# Side-chain swaps in a minibinder against a DUF3830 protein

The target is a bacterial DUF3830 domain-containing protein.

Target sequence: MAKYLEIRFIEQNIAVKARLLEKQMPRTCAGLLRHLPLEGTATHARYSGSEVAVLISNKIHIGRERATCAVLPGDVAYMWLNRDDHYGLEEDVAEIAWFYDRDSQPRMWEGPVRANIFARIEGDTAEFYKASADTRISGVKKVSFKLLQD

Starting binder sequence: GIRVAGVPIDEKLMRDFVEVLKDLGISQETIDKIVADGRKNPNITFKQLMEVVKKYVEKDVARVVMKEFQGGVFIDVVEKMLQ

All structures and binding outcomes here are computed predictions, and none comes from an experiment.

1. According to the prediction, the binder's R3K variant binds about as well as the starting design, which remains the running best. In the binder's N-terminal loop, R3 forms a salt bridge with target D84 and lies against target E90 and the like-charged R83. Lysine preserves the charge, but its placement is too uncertain to compare contacts.

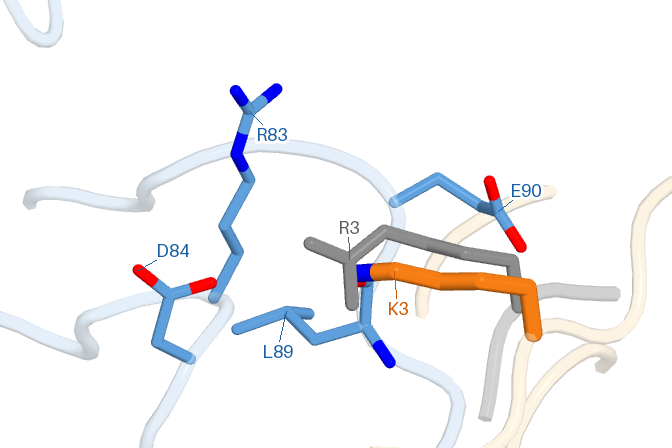
R3K near target R83, D84 and E90, with the old side chain gray, the new one orange and target residues blue. Here and below, any dashes link polar atoms that lie close in one sampled model; the text goes by what most predictions agree on, which may be fewer bonds.

2. The computed binding call for Q48E is essentially no change, and the swap is not kept. Neither side chain makes a lasting contact with the target from this position in binder helix 3, which probably explains why the added charge matters little.

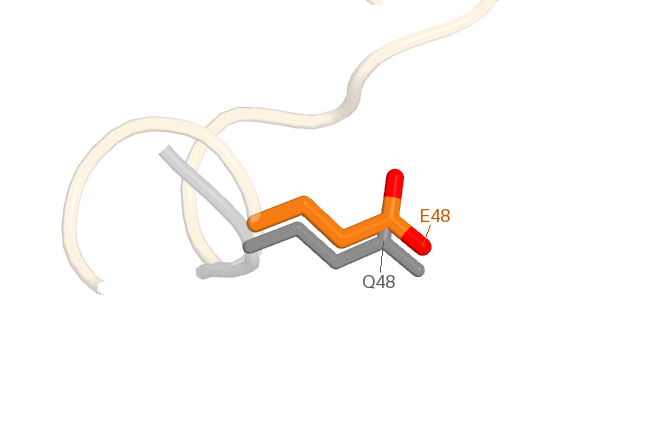
Q48E, with no target residue near enough to draw.

3. From what the model says, E58M likely has little effect on binding, so the running best stands. Binder loop residue E58 only grazes target K142, suggesting that this charge pair contributes little. The methionine cannot be placed reliably.

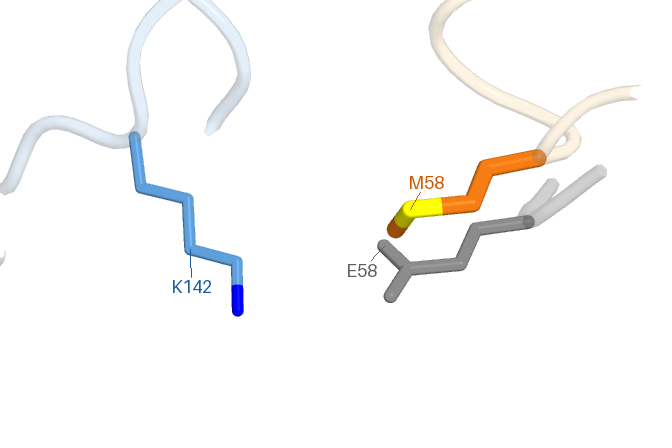
E58M beside target K142.

4. V4A merits a look because it leaves predicted binding about level. Binder loop residue V4 rests on target E90 and hydrogen-bonds to it through the backbone, whereas alanine just brushes target G88. Binder I2 and A5 also lose backbone hydrogen bonds, while binder K67 gains contact with target M108. The loop seems to tolerate some rearrangement, and V4 stays.

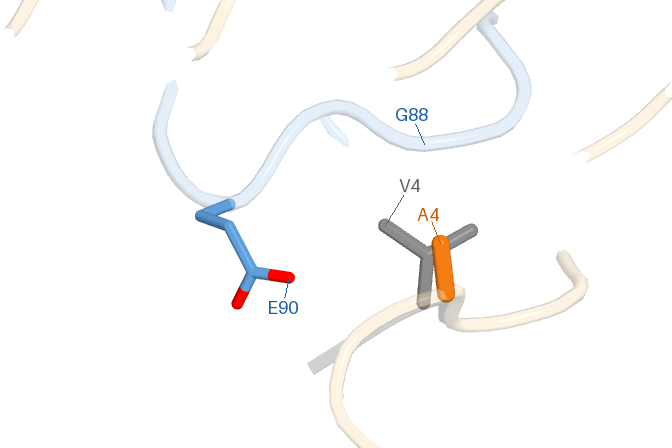
V4A beside target G88 and E90.

5. This design carries K67F, which is predicted to outperform the running best by a wide margin. In binder helix 4, K67 touches target L55 and forms a salt bridge with target E95. Phenylalanine gives up the bridge and settles among target L55, L81 and V93 on the strands and L89 and M108 on the loops. Burying a ring in this hydrophobic pocket appears to be worth much more than the ion pair. K67F is carried forward.

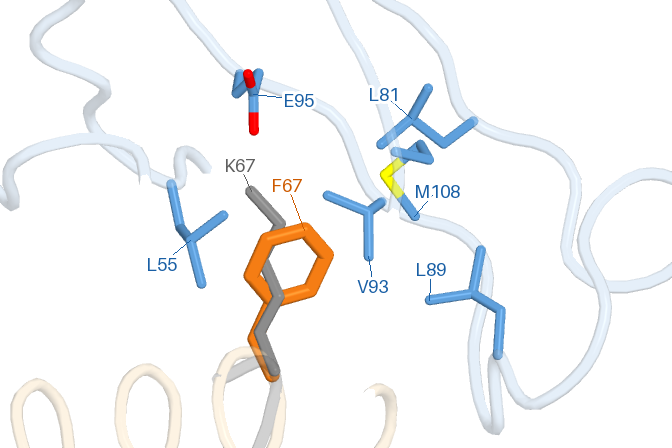
K67F among target L55, L81, L89, V93, E95 and M108.

6. The prediction has the Q70D variant binding far worse than the running best, and it is dropped. Q70, in binder helix 4, lies against target L89 and W109 and hydrogen-bonds to the backbone of target E90. Aspartate has no dependable modelled position, but it may be too short to keep that bond, and it brings negative charge toward an acidic residue.

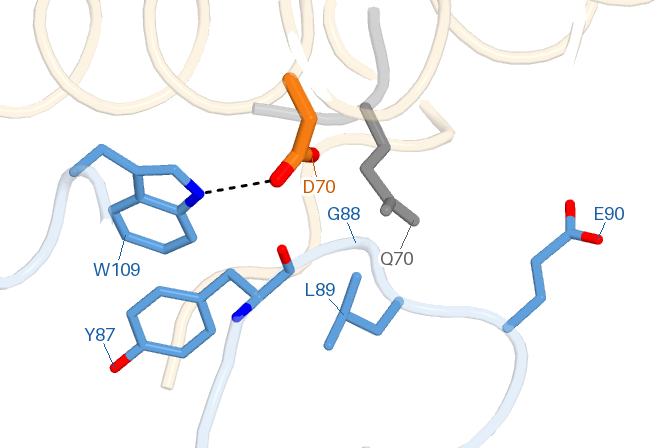
Q70D near target L89, E90 and W109.

7. The computed call for F74L is a loss, so F74 stays. From binder helix 4, the ring covers target Y87, G88 and W109. Leucine reaches both aromatic residues but not G88, and binder Q70 loses contact with target W109. A poorer local fit is a plausible cause.

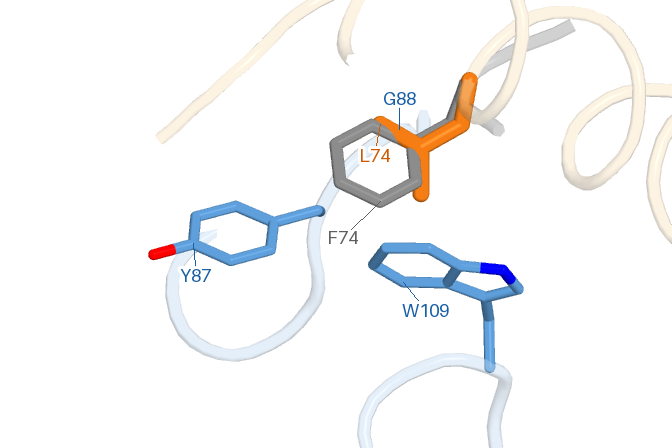
F74L beside target Y87, G88 and W109.

8. By the model's account, L24F likely diminishes binding, and it is set aside. In binder helix 1, either residue contacts target T43 and V140 and shares a backbone hydrogen bond with V140. Binder E68 even gains a salt bridge to target R46, so the contacts do not explain the loss.

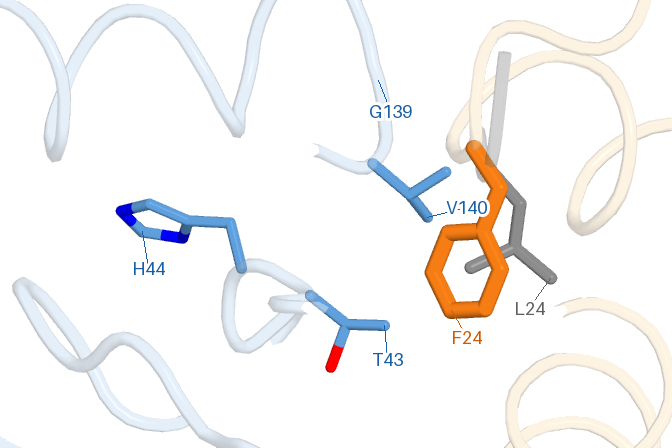
L24F near target T43, H44, G139 and V140.

9. The pair M66Q and F67Y is of interest because it impairs predicted binding. Binder position 66 only skims the target with either residue. Y67 keeps most of the pocket contacts and hydrogen-bonds to target E95, but loses target M108. A hydroxyl may be unwelcome in so nonpolar a site, although the two swaps cannot be judged separately. Neither is kept.

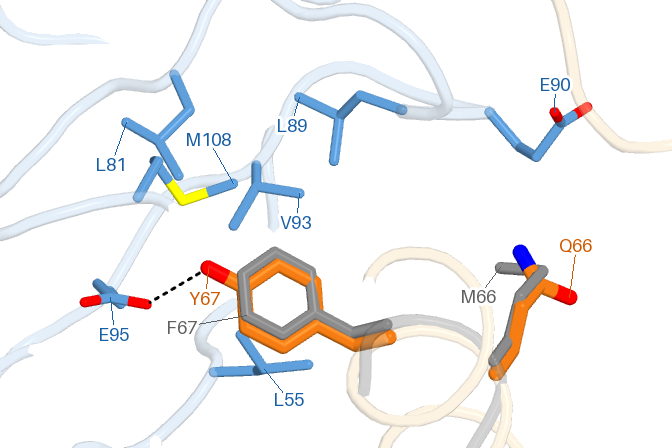
F67Y and M66Q with target L55, L81, L89, E90, V93, E95 and M108.

10. With V20L, the binder is predicted to outperform the running best. V20, in binder helix 1, scarcely reaches target loop residue R46, while leucine rests against it. The extra carbon probably lets it meet the aliphatic part of the arginine. Although binder L24 loses contact with target T43, V20L is carried forward.

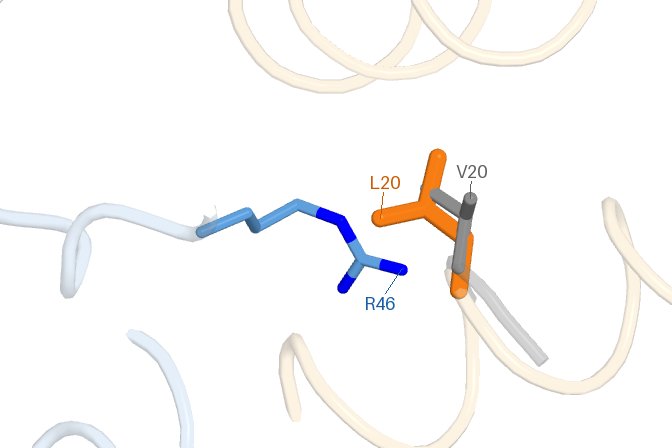
V20L beside target R46.

11. According to the prediction, the D60T variant binds worse than the running best, so D60 stays. From binder helix 4, aspartate hydrogen-bonds to both the side chain and the backbone of target strand residue T41. Threonine keeps only the side-chain bond, which suggests that the backbone bond matters.

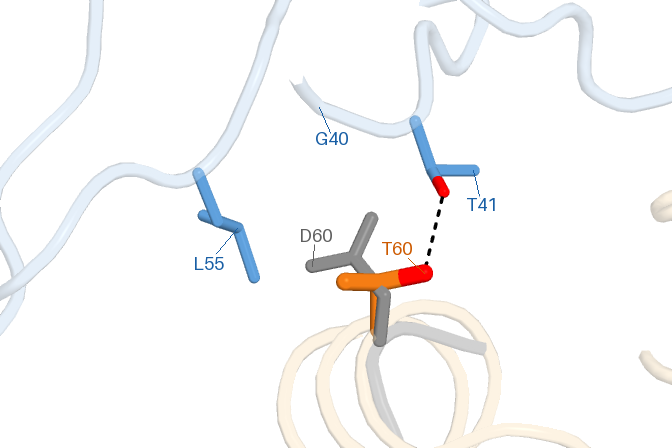
D60T near target G40, T41 and L55.

12. The modelled call for I2V is no real change, and I2 is retained. Both binder residues lie on target Y87 and make a backbone hydrogen bond with target G88. Isoleucine's additional carbon therefore seems dispensable.

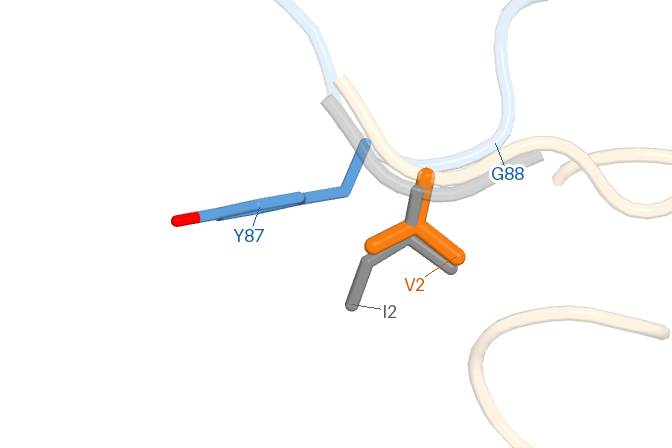
I2V beside target Y87 and G88.

13. From what the model says, R3W likely weakens binding, and it is not adopted. Tryptophan exchanges arginine's salt bridge with target D84 and contact with E90 for contact with target Y87. Binder I2 loses its hold on target Y87 and G88, and binder V4 its hydrogen bond to target E90. The bulky ring may be displacing its own loop neighbours.

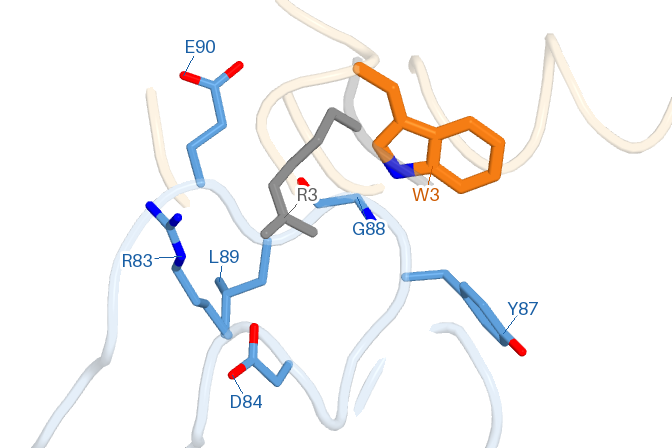
R3W near target R83, D84, Y87 and E90.

14. Q70W deserves a look because it severely impairs predicted binding. Tryptophan lies against target Y87, G88 and W109, but leaves L89 and hydrogen-bonds to the target backbone at Y87 instead of E90. Binder I2 and R3 also lose polar links to the target. Taken with Q70D, this suggests a need for glutamine's particular reach and amide group. Q70 stays.

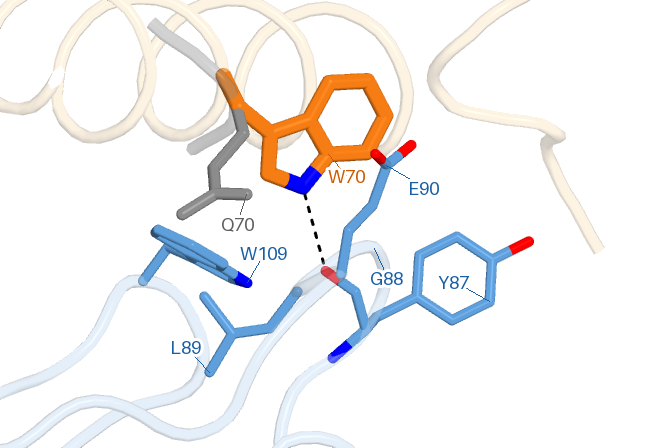
Q70W with target Y87, G88, L89, E90 and W109.

15. This design carries G72I, which surpasses the running best in predicted binding and is carried forward. Glycine only brushes target Y47, and isoleucine only brushes target R46, so contacts offer little explanation. Replacing a flexible glycine may instead steady binder helix 4.

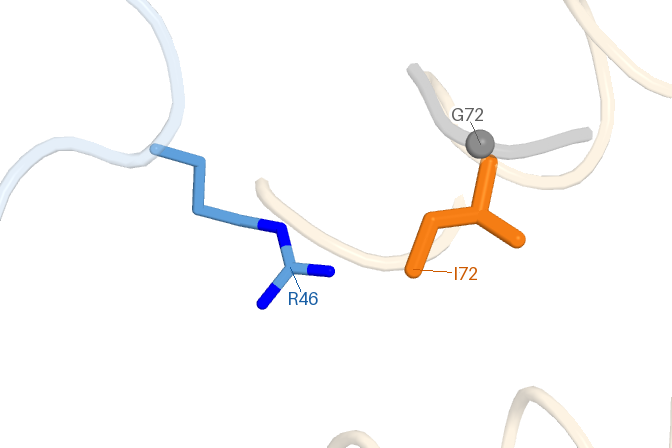
G72I beside target R46.

16. The variant with V64W and F74A is predicted to bind better than the running best, and both swaps are carried forward. In binder helix 4, V64 touches target T41 and T43. Tryptophan extends across the target strands to A53, V54 and L55 and hydrogen-bonds to the T41 backbone. A74 retains only target Y87, which binder V78 now also touches. The broader coverage by W64 could account for the gain, but neither swap is tested alone.

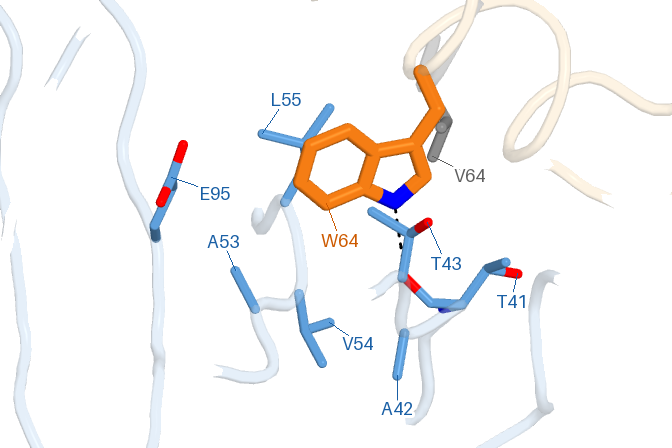
V64W with target T41, T43, A53, V54 and L55.

17. By the model's account, L24F on this newer running best likely has little effect on binding, and L24 stays. The contacts with target T43 and V140 are again preserved. Since the same swap is a predicted loss in design 8, its effect seems to depend on the rest of the binder.

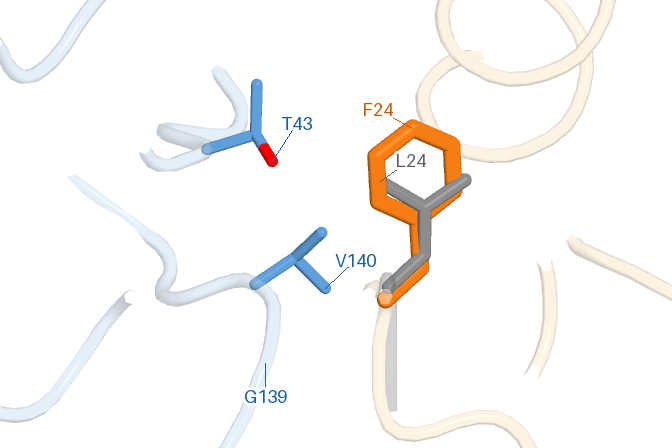
L24F near target T43, G139 and V140.

18. The computed call for E68D is about even, so E68 is retained. Either acid in binder helix 4 lies against target R46, although with aspartate binder Q70 loses contact with target G88. The length of the acidic side chain appears to matter little.

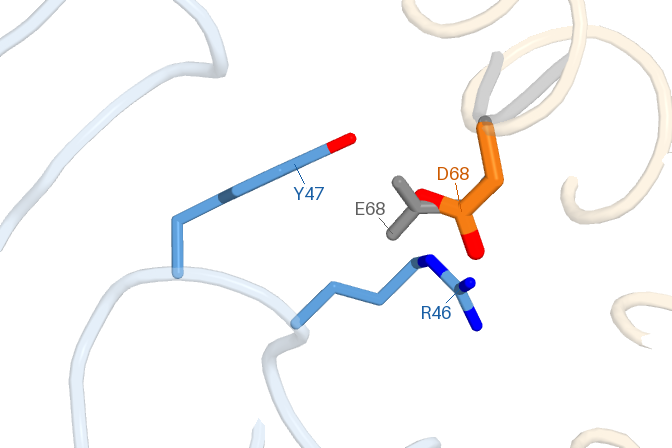
E68D beside target R46 and Y47.

19. The pair W64L and Q70H is worth a look because it lowers predicted binding. Leucine keeps target T41, T43 and L55 but gives up A53, V54 and the hydrogen bond to the T41 backbone. Histidine loses target W109 and bonds to the target backbone at Y87 instead of E90, as W70 does. Either swap could be responsible, and neither is kept.

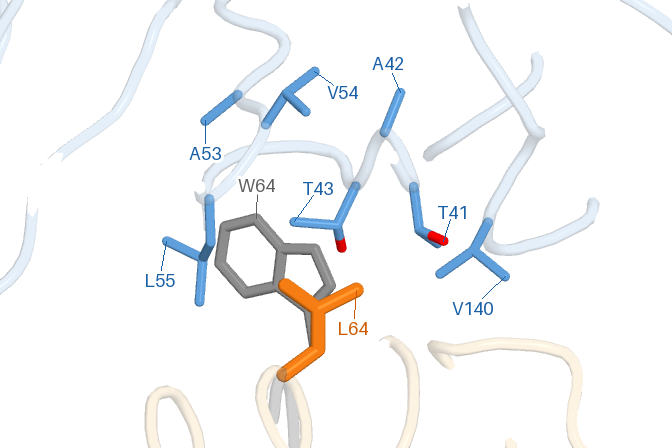
W64L with target T41, T43, A53, V54 and L55.

The best design overall is design 16, which combines V20L, V64W, K67F, G72I and F74A. It is predicted to bind far better than the start, and its interface is modelled with confidence.

Final binder sequence: GIRVAGVPIDEKLMRDFVELLKDLGISQETIDKIVADGRKNPNITFKQLMEVVKKYVEKDVARWVMFEFQGIVAIDVVEKMLQ

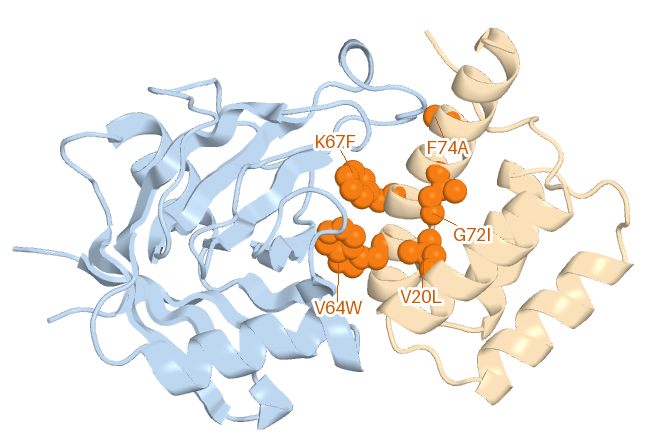
The final complex, with the target pale blue, the binder pale orange and side chains that differ from the start as orange spheres.

The predictions favor an interface built on binder helix 4. They call for phenylalanine at 67, in the target pocket lined by L55, L81, L89, V93 and M108, and for glutamine at 70, bonded to the target E90 backbone. Aspartate at 60 holds target T41. Tryptophan at 64 spreads over the target strands, though its support comes only from paired swaps, as does that for alanine at 74. Isoleucine is preferred to glycine at 72. In binder helix 1, leucine at 20 joins D23 against target R46, and leucine suffices at 24.

The predictions disfavor aspartate or tryptophan at binder position 70 most strongly, along with lysine at 67. They also argue against threonine at 60, leucine in place of phenylalanine at 74, and tryptophan at 3, where the binder loop otherwise makes backbone hydrogen bonds to target G88 and E90.